User: What is the target?

Advisor: It is an HPr family phosphocarrier protein from Glycomyces, and the binder is an antibody Fv.

User: Here are the sequences.

Target: MAERRVKVTTEVGIQARPATVFVETAAQSAGEVFIAKTDGERHDAKSILQVLVLDVRPGDEIVLTGDDEDVLDRLAALVSASGTTGEHAGAEDGRDFADIDER

Starting design: VH: EVQLVESGGALVQPGRSLRLSCAASGFTFSGYDMHWVRQAPGKGLEWVSGIYIFGSRTGYADSVKGRFTISRDNAKNSLYLQVNSLRAEDTALYYCVKTGYFISEDGYMLYDTDYWGQGTLVTVSS VL: DIVMTQFPLSLPVTPGEPASISCRSSQSLLLGNIANFLDWYLQKPGQSPQLLIYLNSNRASGVPDRFSGSGSGTDFTLKISRVEAEDVGVYYCMQDLGYITFGQGTRLEIK

Where is the site?

Advisor: It spans target loop residues such as E11, V12, Q15 and D55, a helical stretch including R17, P18 and V21, and the hydrophobic helix residues I48, L49, L52, V53 and L78. Numbering is sequential along each chain, with binder residues marked VH or VL. All structures and outcomes here are computed predictions, not measurements. Each variant is compared with the template, the best design so far.

User: Would the VH D112Y variant outcompete the starting template for the target?

Advisor: No, it is predicted to lose by a wide margin. VH D112, in CDR-H3, has no stable contact with the target, yet with tyrosine there the complex cannot be placed reliably. Contacts do not explain this; the aspartate may help shape the loop.

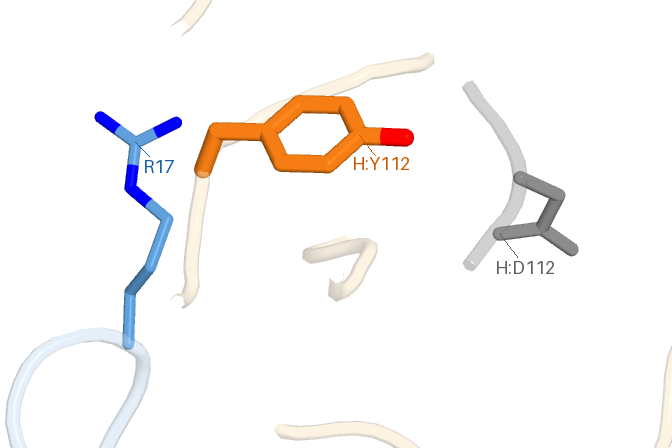
VH D112Y overlaid on the earlier pose near target R17, with the old side chain gray, the new one orange and target residues blue. Dashes in these pictures mark polar contacts in a single prediction; a bond that most other predictions lack is treated as absent in the text.

User: Is VL G32Y better, worse, or the same as the template for binding?

Advisor: Far worse, by prediction. VL G32, in CDR-L1, only grazes target A77 and L78. Tyrosine rests against L78, but the binder shifts, gaining some contacts while losing others, including VL I34 with target L78 and VH I53 with target L52. The loop may need glycine's small size or flexibility.

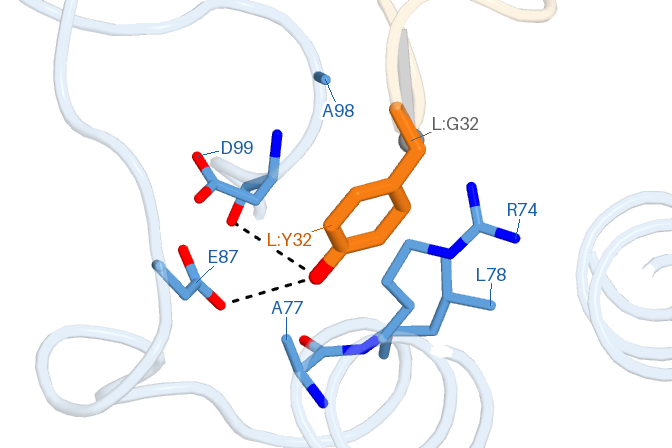
VL G32Y near target R74, A77, L78 and E87, with the old binder overlaid on the new pose.

User: Could VH F54P weaken the interaction with the target?

Advisor: Unlikely; it is predicted to strengthen it. In CDR-H2, phenylalanine lies against target L52 and V53, whereas proline touches only L52, and VH I53 loses its contact there. In exchange, VH Y52 reaches target A16, and VH R57 gains hydrogen bonds to target Q15 and the V56 backbone. Proline's constrained backbone may position these neighbours better. The edit enters the template.

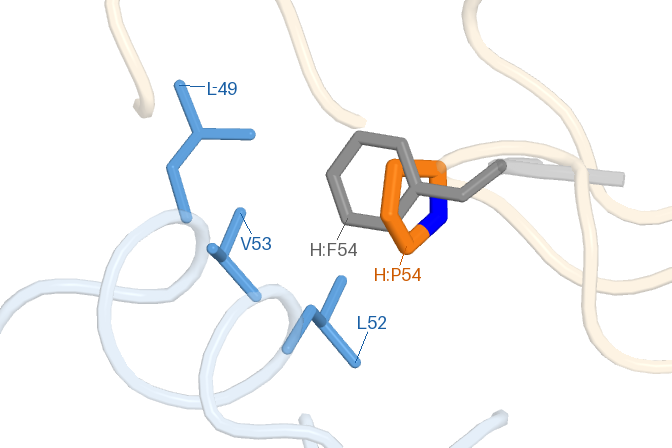
VH F54P beside target L49, L52 and V53.

User: Does VH P54V/VL Y99A give the target a stronger partner than the template?

Advisor: No, a weaker one is predicted. Valine keeps proline's contact with target L52. In CDR-L3, alanine gives up the tyrosine's packing against target E11 and V12 and the backbone hydrogen bond to E11. The binder moves, and VH R57 loses its bond to target Q15. Removing the ring is a plausible cause, but the edits cannot be separated.

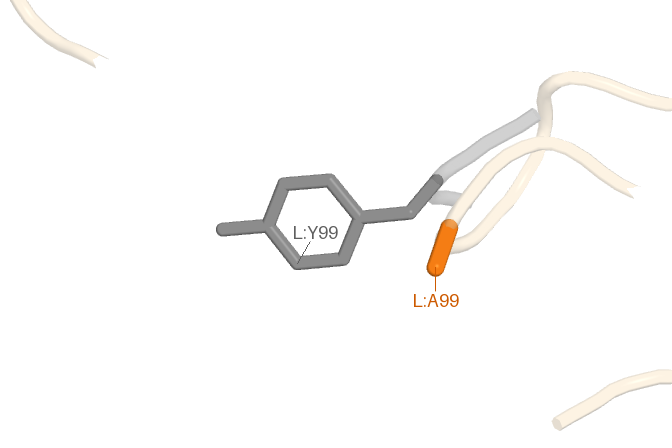
VL Y99A, with the old binder overlaid on the new pose and no target residue near enough to draw.

User: Would VH G107S/VL Y99F outcompete the template?

Advisor: Yes, the prediction is that it would. VH G107, in CDR-H3, only brushes target I48 and L49, while serine hydrogen-bonds to target S47. VL F99 keeps the tyrosine's contacts with target E11 and V12, suggesting that the hydroxyl is dispensable. As the pose adjusts, VH P54, VH Y111 and VL L31 gain target V53, R17 and P18 respectively, while VH Y101 and VH M109 shed some packing. Neither edit can take sole credit, and both are carried forward.

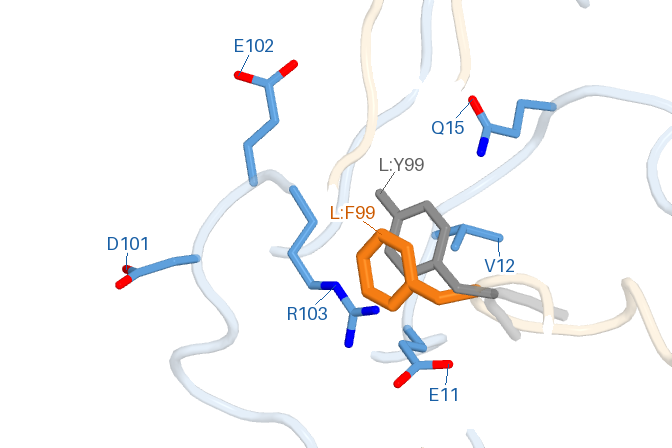
VL Y99F with target residues including E11, V12 and Q15.

User: Is VL D39Q better, worse, or the same as this template?

Advisor: Much worse, as modelled. VL D39, in CDR-L1, forms a salt bridge with target R17. Glutamine can hydrogen-bond but has no negative charge, and no dependable bound arrangement emerges. The arginine appears to need a charged partner here.

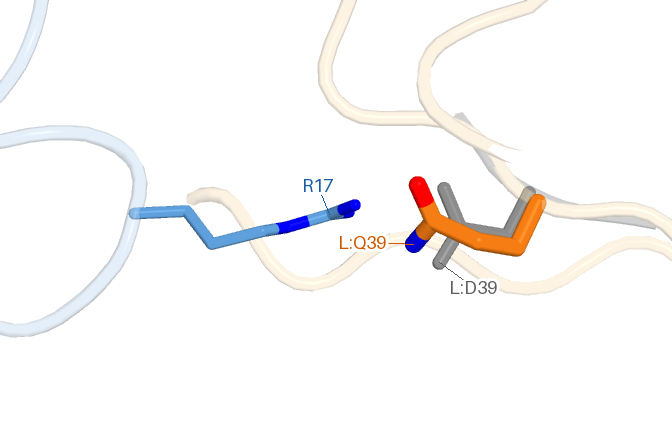
VL D39Q overlaid on the earlier pose beside target R17.

User: Could VL F99P weaken the interaction?

Advisor: Yes, it is expected to weaken it greatly. VL F99 packs against target E11 and V12 and hydrogen-bonds to E11 through its backbone. Proline just skims V12, and the binder shifts. It has neither an aromatic ring nor a backbone NH, and either absence could matter.

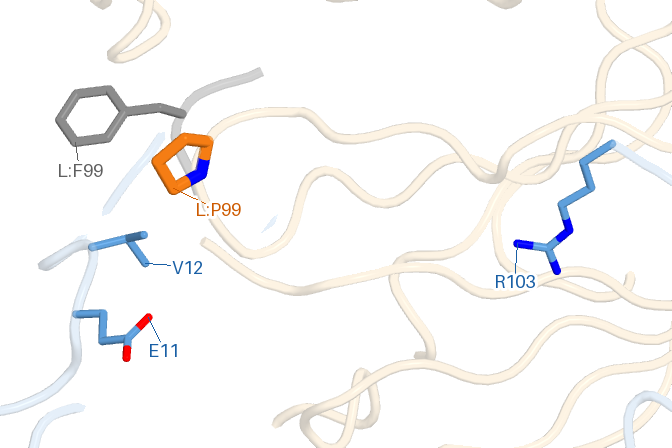
VL F99P with target E11, V12 and R103.

User: Does the reversion VH P54F give the target a stronger partner?

Advisor: No, a far weaker one is predicted. Both residues contact target L52 and V53, but phenylalanine changes the pose. Despite some new packing elsewhere, VH R57 loses its hydrogen bonds to target Q15 and the V56 backbone. These are the bonds that arrived with proline, which supports the idea that it works by arranging the loop.

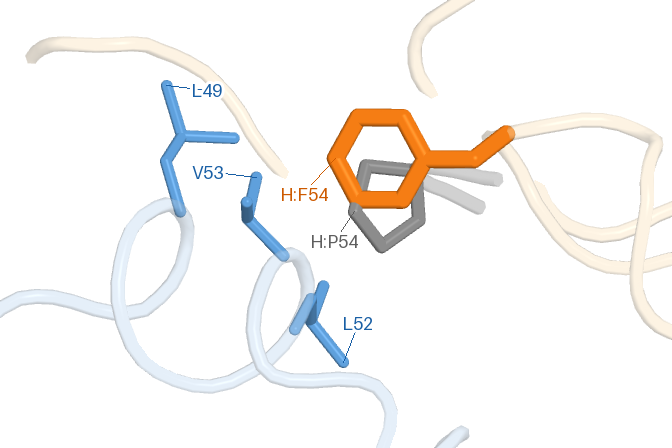
VH P54F near target L49, L52 and V53, with the old binder overlaid on the new pose.

User: Would VH R57K/Y108L outcompete the template?

Advisor: No, it is expected to lose heavily. VH R57 hydrogen-bonds to target Q15 and the backbones of V12 and V56, and forms a salt bridge with target D55. In a shifted pose, lysine keeps the salt bridge but trades those hydrogen bonds for one to the target L52 backbone. In CDR-H3, VH Y108 hardly reaches target I48, while leucine meets T20 and V23. Lysine probably cannot reproduce the network of arginine's broad guanidinium group, though the leucine may also contribute to the loss.

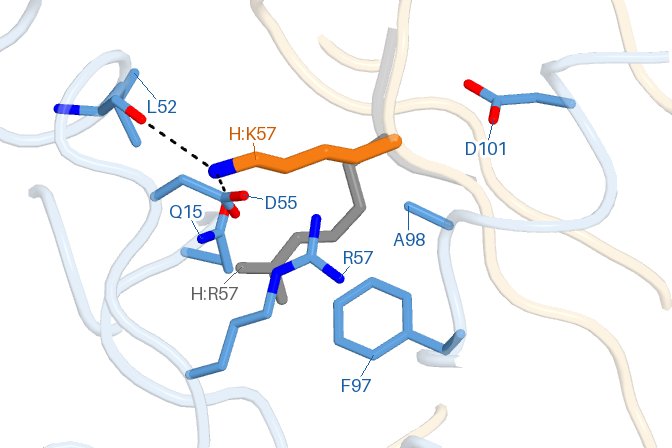
VH R57K near target Q15, L52, D55 and R57, with the old binder overlaid on the new pose.

User: Is VL Q27S/D96G better, worse, or the same for binding?

Advisor: Far worse in the prediction, with no trustworthy pose. VL Q27, in CDR-L1, has no lasting target contact, whereas VL D96, in CDR-L3, forms another salt bridge with target R17. Losing that charge is the likelier cause, echoing VL D39Q, although neither edit is tested alone.

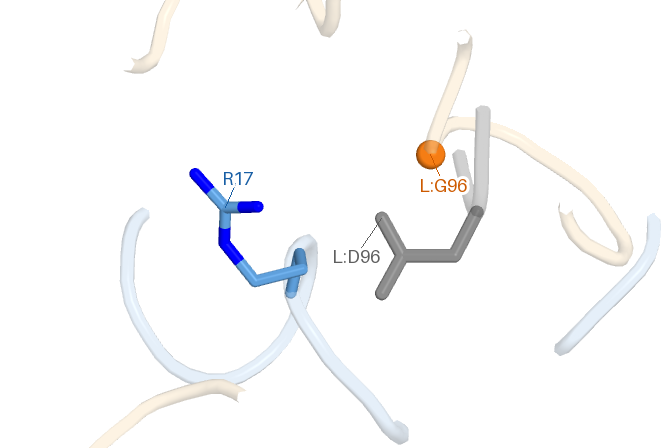
VL D96G beside target R17.

User: Could VL L31A weaken the interaction?

Advisor: Yes, a large weakening is predicted. This CDR-L1 leucine spans target P18, V21 and L78, while alanine scarcely reaches L78. The binder resettles with some new contacts, but VH Y52 and VH R57 lose interactions with target Q15. The hydrophobic patch seems to need more than a methyl group to hold the pose.

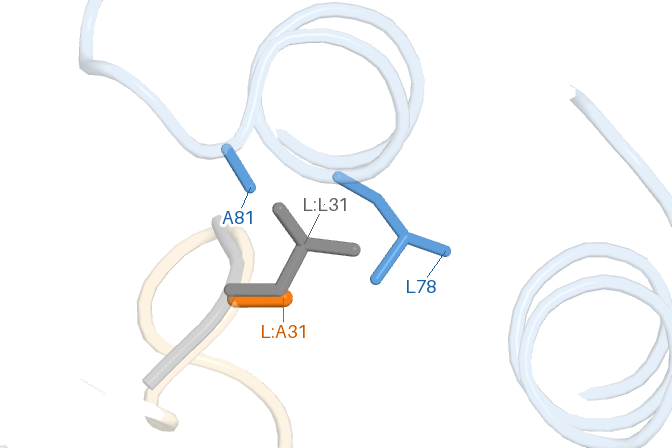
VL L31A near target L78 and A81, with the old binder overlaid on the new pose.

User: Does VL F37I give the target a stronger partner?

Advisor: No, a much weaker one, as computed. VL F37, in CDR-L1, covers target R17, P18 and V21. Isoleucine retains only R17, the pose changes, and VL L97 parts from target P18. Hydrophobicity alone appears insufficient without the ring's reach and flat face.

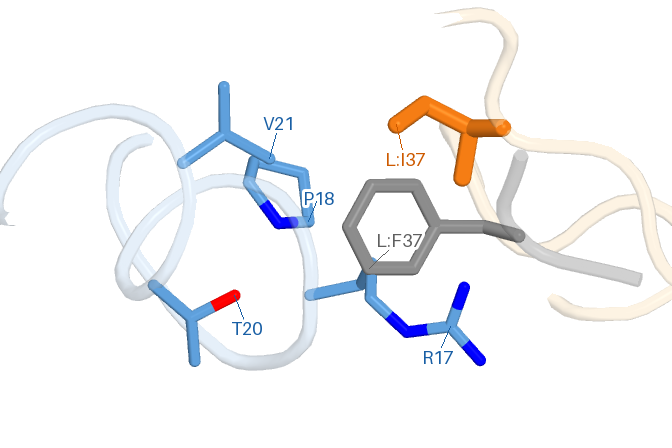
VL F37I with target R17, P18, T20 and V21.

User: Would VH Y52F/VL A35H outcompete the template?

Advisor: Plausibly not; they are predicted to be evenly matched. Either ring at VH 52 lies against target Q15 and A16, so the hydroxyl seems unnecessary for that packing. VL A35, in CDR-L1, lightly touches target V21; histidine packs there and hydrogen-bonds to target E24, while VL L31 loses target P18. Gains and losses may cancel, and neither edit is kept.

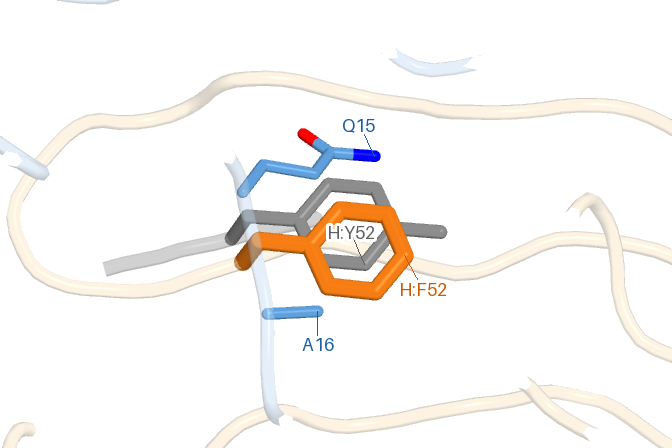
VH Y52F beside target Q15 and A16.

User: Is VH P54Y/VL Y54R better, worse, or the same as the template?

Advisor: It is predicted to be far worse. Tyrosine at VH 54 still contacts target L52 and V53, but VH R57 loses its bonds to target Q15 and V56, as it does with phenylalanine. The framework residue VL Y54 only grazes target R17, and arginine there brings two positive charges together. Either change could be costly.

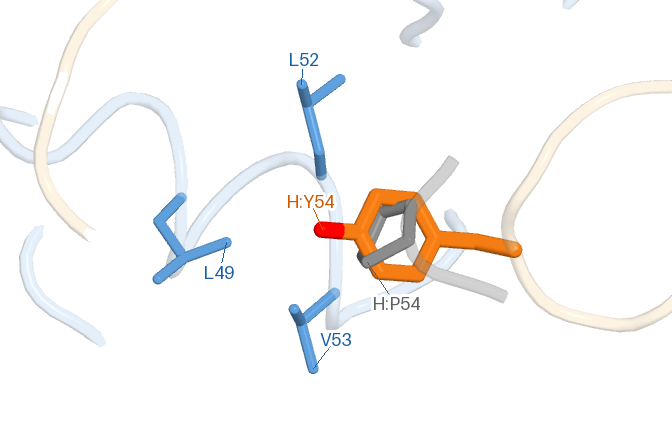
VH P54Y with target L49, L52 and V53.

User: Could VH G55N/S56G weaken the interaction?

Advisor: Unlikely; it is expected to strengthen it. Neither original CDR-H2 residue holds a steady contact with the target. Asparagine packs against target V53 and hydrogen-bonds to its backbone, while the new glycine stays unengaged. The added bond is a plausible reason, though glycine may also help the loop turn. Both edits join the template.

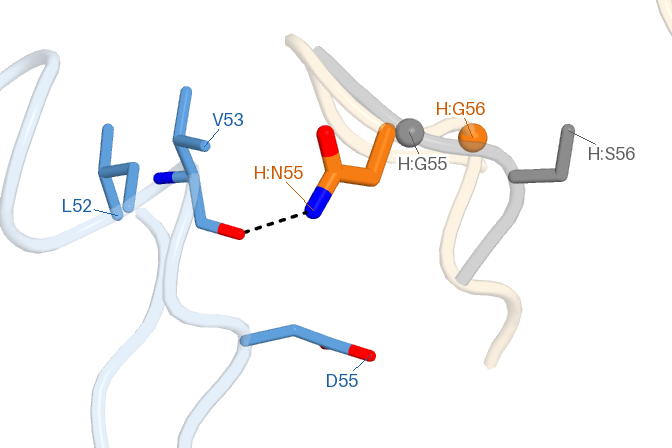
VH G55N/S56G beside target L52, V53 and D55.

User: Which design is best overall?

Advisor: The one carrying VH F54P/G55N/S56G/G107S and VL Y99F. It is predicted to bind far better than the start, with a confidently modelled interface.

Final design: VH: EVQLVESGGALVQPGRSLRLSCAASGFTFSGYDMHWVRQAPGKGLEWVSGIYIPNGRTGYADSVKGRFTISRDNAKNSLYLQVNSLRAEDTALYYCVKTGYFISEDSYMLYDTDYWGQGTLVTVSS VL: DIVMTQFPLSLPVTPGEPASISCRSSQSLLLGNIANFLDWYLQKPGQSPQLLIYLNSNRASGVPDRFSGSGSGTDFTLKISRVEAEDVGVYYCMQDLGFITFGQGTRLEIK

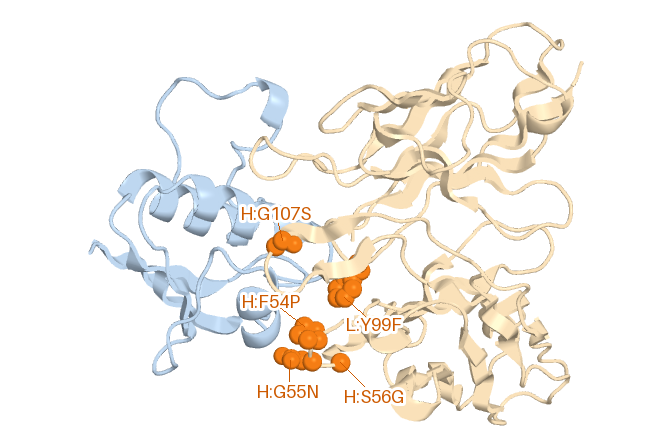
The whole final complex, with the target pale blue, the binder pale orange and side chains that differ from the start as orange spheres.

User: What does this target want from a binder?

Advisor: The predictions favor acidic side chains at VL 39 and VL 96 to pair with target R17. Beside them, they favor phenylalanine at VL 37 and leucine at VL 31, which together cover target P18, V21 and L78. At VL 99, an aromatic residue whose backbone can hydrogen-bond suits target E11 and V12.

In CDR-H2, they favor proline at VH 54 against target L52 and V53, asparagine and glycine at VH 55 and 56, and arginine at VH 57 to engage target Q15, D55 and nearby backbone. Tyrosine or phenylalanine appears acceptable at VH 52. Serine at VH 107 is less certain, since it arrives with another edit and its bond to target S47 is not among the final contacts.

The predictions argue against removing the acids around target R17, shrinking the hydrophobic side chains at VL 31 and VL 37, or placing proline at VL 99 or an aromatic ring at VH 54. Positive charge near target R17 is also suspect. They favor keeping VH D112 and VL G32 too: these make little or no contact, yet tyrosine at either sharply lowers predicted binding.